Target, a DUF4376 domain-containing protein from an unclassified Roseivivax (possibly a single domain of it): MITVERAPEQKAKAAAQVATDVNARITLERDRRLASGASFNVIGIADPVPLTGRPSDQTVYLALLMQAQALKAALNDTATITLRDGANHIHELTPDQVLQLIGQGQAWFEAVMVTSWAMKDGTAPFEAGPPDDLTDDAHWPPVFPASMAQAAGRFQRATT

Starting design, a 63-residue minibinder: MITKEIVKNLGENFFPPKPFEKAYKKFMKKESKKLGKKVKIEEVSLSDFLSFLEDFLKDYYSR

The site lies on the target's helices. It offers nonpolar side chains such as Leu62, Leu65, Met66, Phe109 and Trp117, alongside polar and charged ones such as Arg30, Gln58, Thr59, Gln106, Lys120 and Asp121. Every structure and effect described here comes from computer prediction, with nothing measured. The starting design, which serves as the current lead until a swap improves on it, has no reliable predicted placement on the target.

## Round 1: Leu10

The first swap is leucine 10 to histidine, in the binder's first helix, where no contacts can yet be assigned. Predicted binding is reduced, and the leucine stays. Histidine is more polar and may replace a nonpolar surface poorly, but the variant has no dependable pose in which to check this.

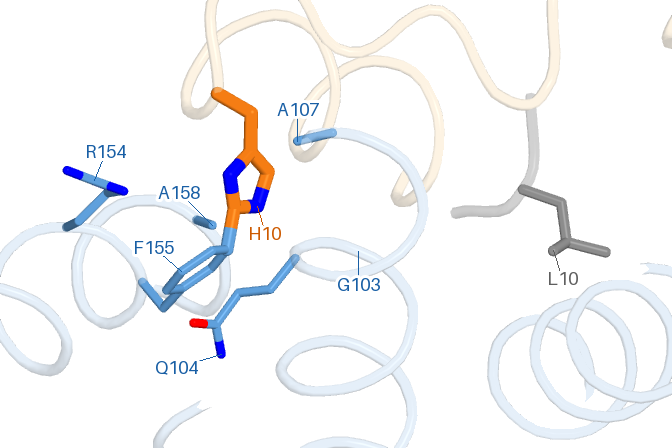
Leucine 10 to histidine, with the old binder laid onto the new pose: the old side chain is gray, the new one orange, and target residues, including Gly103, Phe155 and Ala158, blue. In every panel, a dashed line is a polar contact in that particular model; the discussion ignores those that don't recur across predictions.

## Round 2: Pro16

Proline 16 to histidine alters a binder loop residue with no established partner. The modelled interaction gets weaker, so the swap is dropped. The placement remains uncertain. Proline restricts the backbone, and removing it may loosen the loop.

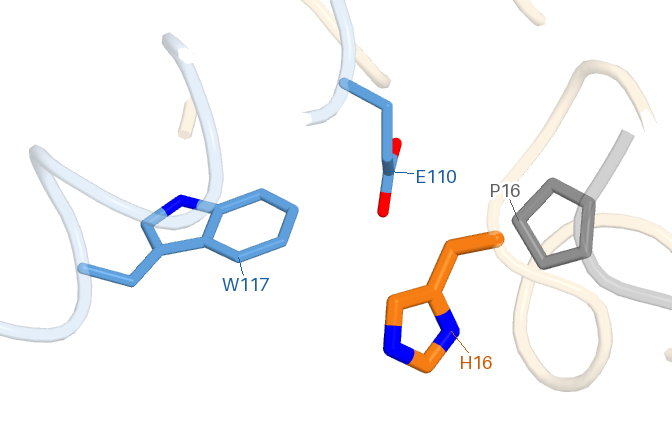
Proline 16 to histidine, with target Glu110 and Trp117.

## Round 3: Leu53

In the binder's third helix, leucine 53 to isoleucine changes the shape of a side chain whose contacts are unknown. The result is a predicted loss, and leucine is retained. No firm pose emerges, though isoleucine branches next to the backbone and generally suits helices less well.

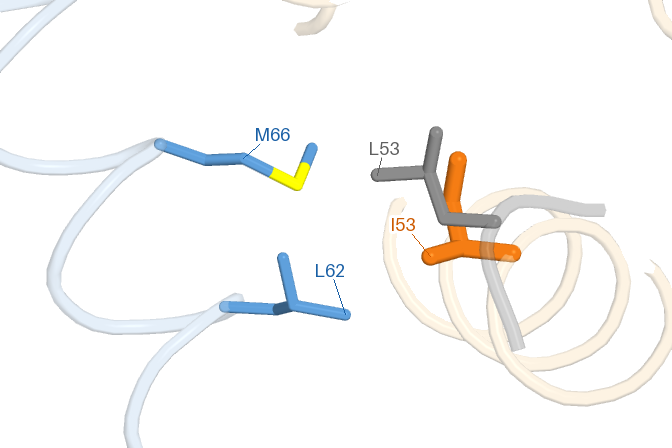
Leucine 53 to isoleucine, with target Leu62 and Met66.

## Round 4: Phe14

Phenylalanine 14 to methionine replaces a rigid ring in the binder's first helix, as yet without defined contacts, with a flexible chain. The modelled interface deteriorates, and the current lead stands. The ring's broad surface may matter, but the variant's placement is too doubtful to tell.

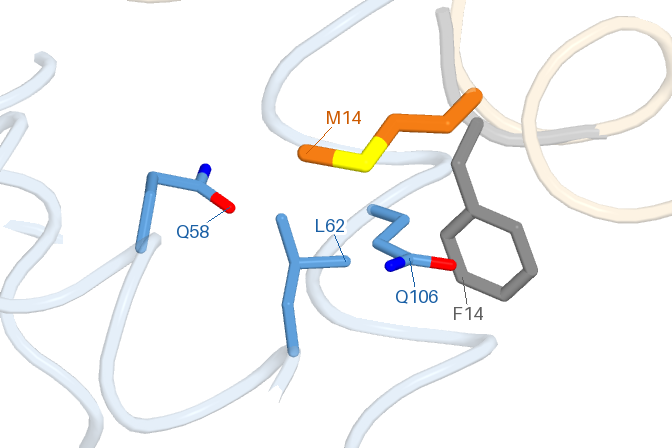
Phenylalanine 14 to methionine, the old binder overlaid on the new pose, with target Gln58, Leu62 and Gln106.

## Round 5: Leu50

Leucine 50 to phenylalanine enlarges a residue of the binder's third helix, again with no known partner. Predicted binding is reduced, and the swap is discarded. The binder still does not settle, so crowding by the ring is only a possibility.

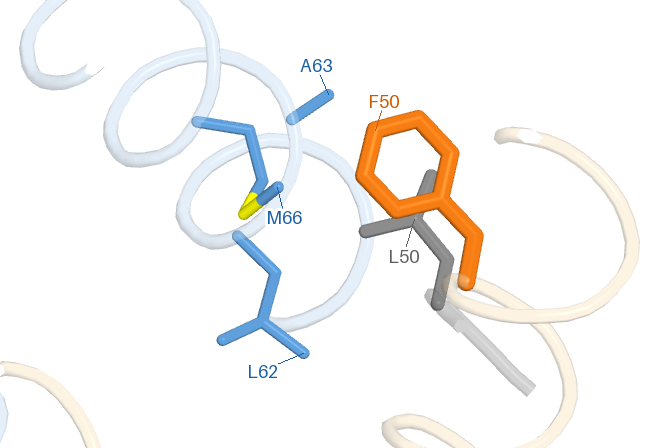
Leucine 50 to phenylalanine, with target Leu62, Ala63 and Met66.

## Round 6: Tyr61

Late in the binder's third helix, tyrosine 61 to isoleucine removes an aromatic ring and a hydroxyl, neither with an assignable contact. This brings a predicted loss and is not kept. The pose stays unresolved, leaving open which feature is missed.

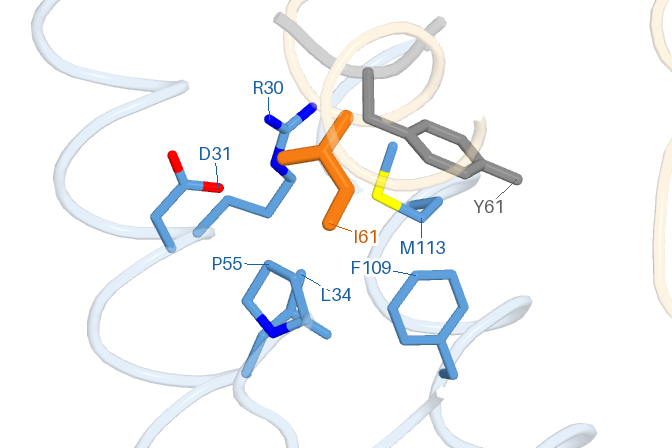
Tyrosine 61 to isoleucine, the old binder overlaid on the new pose, with target residues including Arg30, Phe109 and Met113.

## Round 7: Tyr61

The same binder residue, still without defined contacts, undergoes the swap tyrosine 61 to proline. The modelled interaction gets weaker, and tyrosine remains. There is no trustworthy pose here either. Proline can disrupt a helix, but since isoleucine also loses, removal of the tyrosine side chain is the simpler shared explanation.

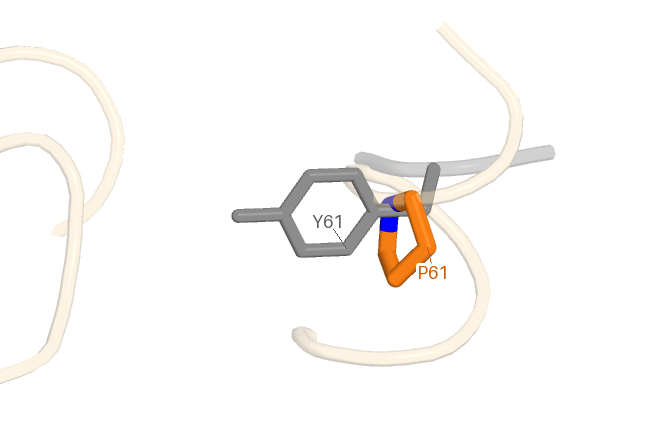
Tyrosine 61 to proline, the old binder overlaid on the new pose, with no target residue near enough to draw.

## Round 8: Glu31

Glutamate 31 to methionine removes a negative charge from the binder's second helix, at a position with no established contacts. Predicted binding is improved, and this variant becomes the current lead. It has a pose from which contacts can be read, yet Met31 makes no lasting contact with the target. The benefit may be indirect, perhaps through the binder's own fold.

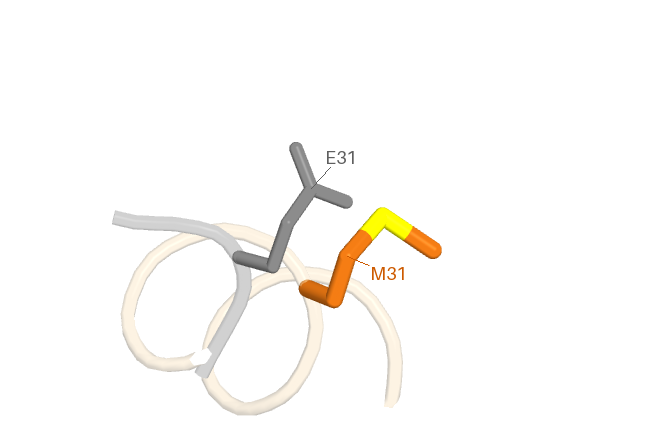
Glutamate 31 to methionine, with no target residue within drawing range.

## Round 9: Leu53

Leucine 53 to isoleucine returns, now in a binder whose Leu53 rests against target Leu62 and Met66. The predicted loss is large, and the swap is rejected. The binder no longer has a reliable placement. As the two side chains are equal in size and similarly nonpolar, both results at this position suggest that shape matters, for the fit to the target or for the helix itself.

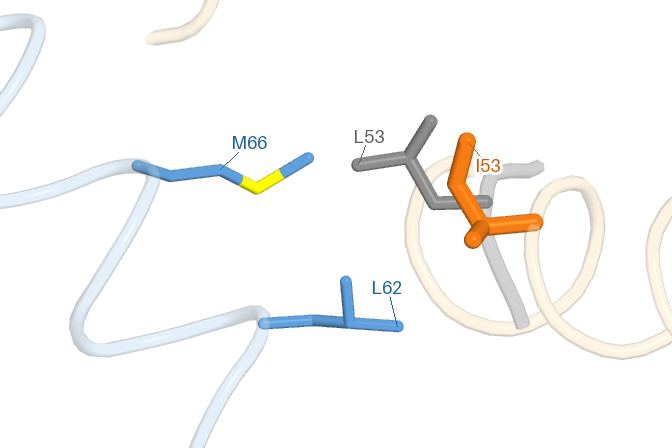
Leucine 53 to isoleucine in the Met31 design, with target Leu62 and Met66.

## Round 10: Leu57

Leucine 57 to glutamine puts a polar amide in the binder's third helix, where the leucine leans on target Leu62. The modelled interaction gets much stronger, and the swap is carried forward.

Gln57 hydrogen-bonds to target Gln58 and Gln106 and lies against Phe109. Elsewhere, binder Tyr61 gives up its hydrogen bond to target Gln106, while binder Arg63 gains contact with target Trp117. An amide can both donate and accept hydrogen bonds, so it probably satisfies the target's glutamines in a way that leucine cannot.

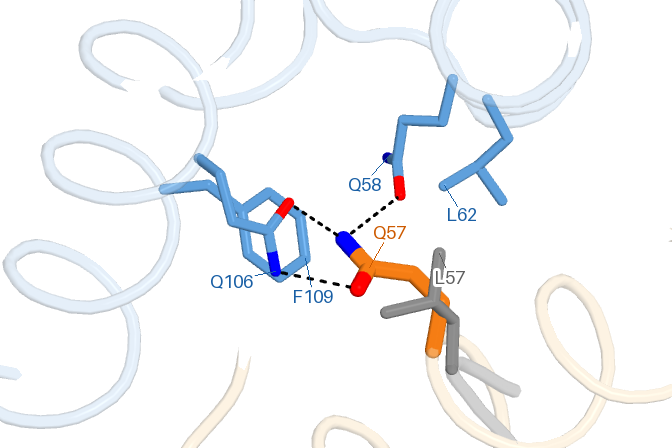
Leucine 57 to glutamine, with target Gln58, Leu62, Gln106 and Phe109.

## Round 11: Ser51

Serine 51 to lysine adds a positive charge to the binder's third helix, at a residue with no persistent target contact. Predicted binding is essentially unchanged, and the current lead keeps serine. Lys51 finds no partner either, which probably explains the tolerance. Binder Gln57 loses its contact with target Phe109 at no evident cost.

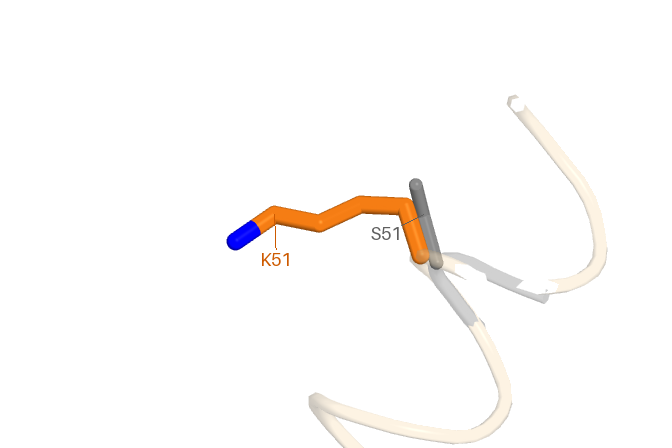
Serine 51 to lysine, with no target residue close enough to show.

## Round 12: Ser62

In the binder's short tail, serine 62 to glycine strips away a side chain that has no regular contact with the target. The modelled interface deteriorates sharply, so serine stays. Gly62 only grazes target Met113, and binder Gln57 loses its hydrogen bond to target Gln58. Glycine's flexibility may unsettle the end of the preceding helix, which would let a residue without contacts influence those nearby.

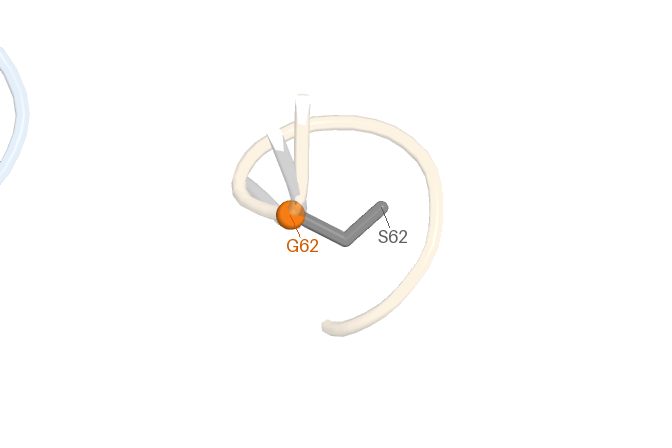
Serine 62 to glycine, with no target residue near enough to appear.

## Round 13: Leu46

Leucine 46 to lysine introduces a charge early in the binder's third helix, where the leucine sits against target Met66. The modelled interaction is about as strong as before, and the swap is not adopted. Lys46 merely brushes Met66. The leucine's contact therefore seems dispensable, perhaps because it lies at the rim of the patch, where a charge can reach water.

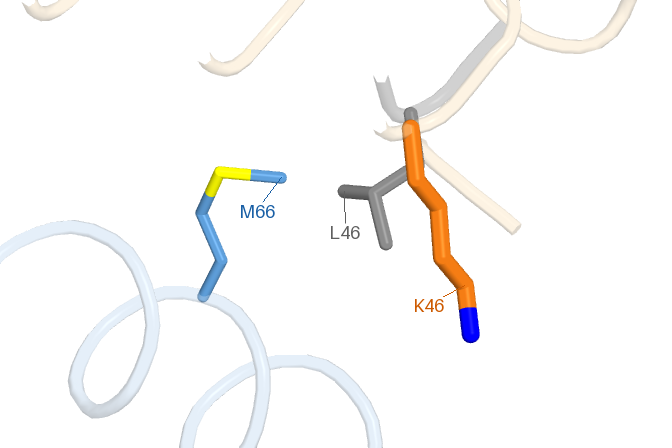
Leucine 46 to lysine, with target Met66.

## Round 14: Arg63

Arginine 63 to tyrosine changes the binder's last residue, which lies against target Trp117 and makes a backbone hydrogen bond to target Arg30. There is a predicted gain, and the variant takes over as the current lead.

Tyr63 keeps the link to Arg30 and adds backbone hydrogen bonds to target Trp117 and Lys120. It nestles against Trp117, Lys120 and Asp121 and also hydrogen-bonds to Asp121. The ring likely gives the tail a firmer seat, and removing a positive charge near the target's arginine and lysine may help as well.

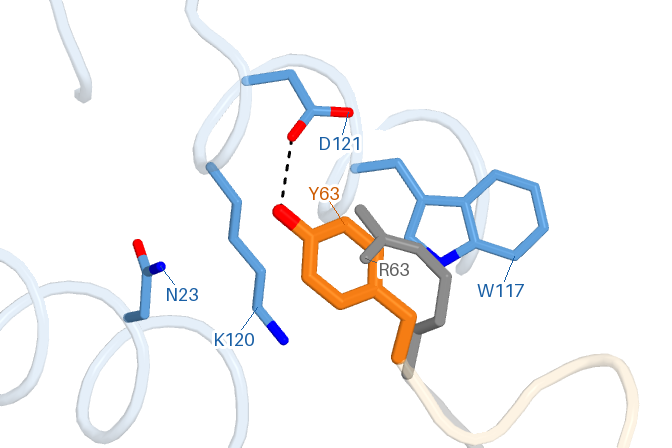
Arginine 63 to tyrosine, with target Asn23, Trp117, Lys120 and Asp121.

## Round 15: Glu54

Glutamate 54 to glutamine neutralizes a residue of the binder's third helix that touches and hydrogen-bonds to target Thr59. Predicted binding holds roughly level, and glutamate is retained. Gln54 lacks the hydrogen bond and only skims target Thr59 and Leu62. That bond apparently contributes little, possibly because water competes for the same groups.

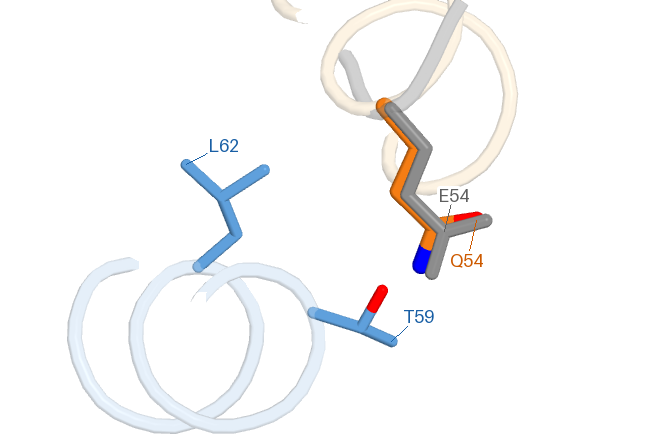
Glutamate 54 to glutamine, with target Thr59 and Leu62.

## Round 16: Glu12

Glutamate 12 to aspartate shortens an acidic side chain in the binder's first helix that does not consistently reach the target. The modelled interface is much the same, and the current lead stands. Asp12 also stays clear of the target and preserves the charge, which likely accounts for the lack of effect.

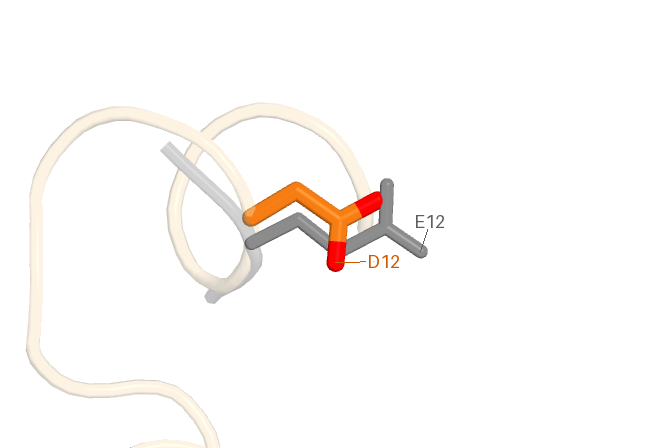
Glutamate 12 to aspartate, with no target residue in range.

## Round 17: Phe49

Phenylalanine 49 to glutamine exchanges a ring in the binder's third helix, pressed against target Met66, for an amide. Predicted binding is greatly reduced, and the swap is set aside.

Gln49 hardly reaches Met66. Binder Ile6 also loses contact with that methionine, while binder Ile2 gains it, and binder Tyr63 loses its backbone hydrogen bond to target Trp117. These scattered changes suggest that the ring both covers Met66 and helps hold the binder's helices in position.

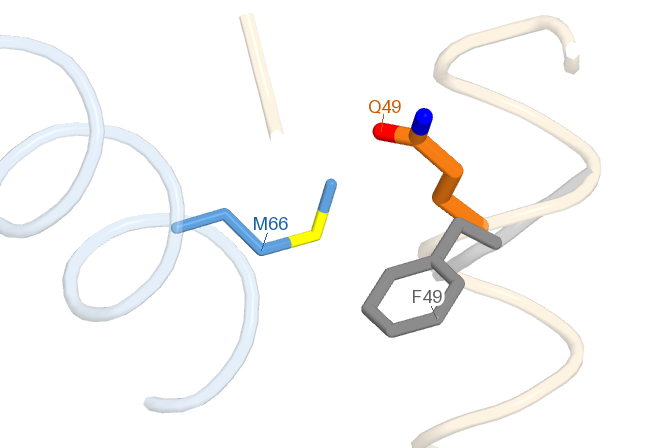
Phenylalanine 49 to glutamine, with target Met66.

## The resulting design

The best design overall carries glutamate 31 to methionine, leucine 57 to glutamine and arginine 63 to tyrosine. Its modelled interaction is far stronger than the starting design's, and its interface is predicted with confidence.

Final sequence: MITKEIVKNLGENFFPPKPFEKAYKKFMKKMSKKLGKKVKIEEVSLSDFLSFLEDFQKDYYSY

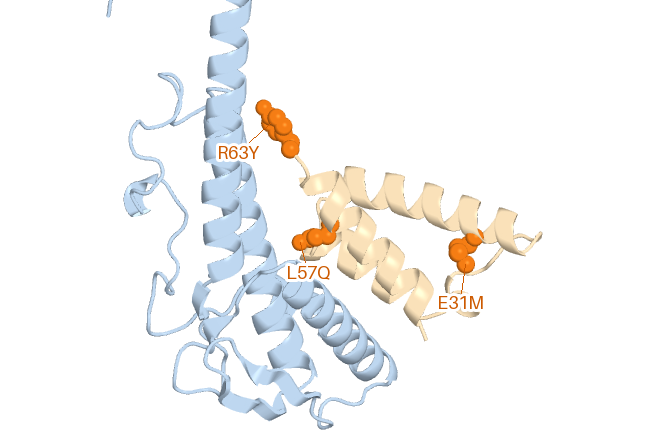
The whole final complex, with the target pale blue, the binder pale orange and the side chains that differ from the start as orange spheres.

## What this target wants

The predictions favor nonpolar cover for the target's Leu62, Leu65 and Met66. Binder Ile6, Leu10, Phe14, Phe49, Leu50 and Leu53 supply it, with the strongest evidence for an aromatic ring at 49 and for leucine over isoleucine at 53.

Beside that patch, they favor an amide at binder position 57 to pair with target Gln58 and Gln106. Farther along, they favor aromatic residues: binder Tyr60, Tyr61 and Tyr63 all meet target Trp117, with Tyr61 also covering Phe109 and Met113, and Tyr63 hydrogen-bonding to Asp121. Methionine at binder position 31 is preferred to glutamate, for reasons the contacts do not reveal.

Binder positions 12, 46, 51 and 54 each tolerate the one alternative tried. The losses at 10, 14, 16, 50 and 61 support keeping the original residues, more tentatively because they arise without a settled pose. Above all, the predictions argue against glutamine at binder position 49, isoleucine at 53 and glycine at 62.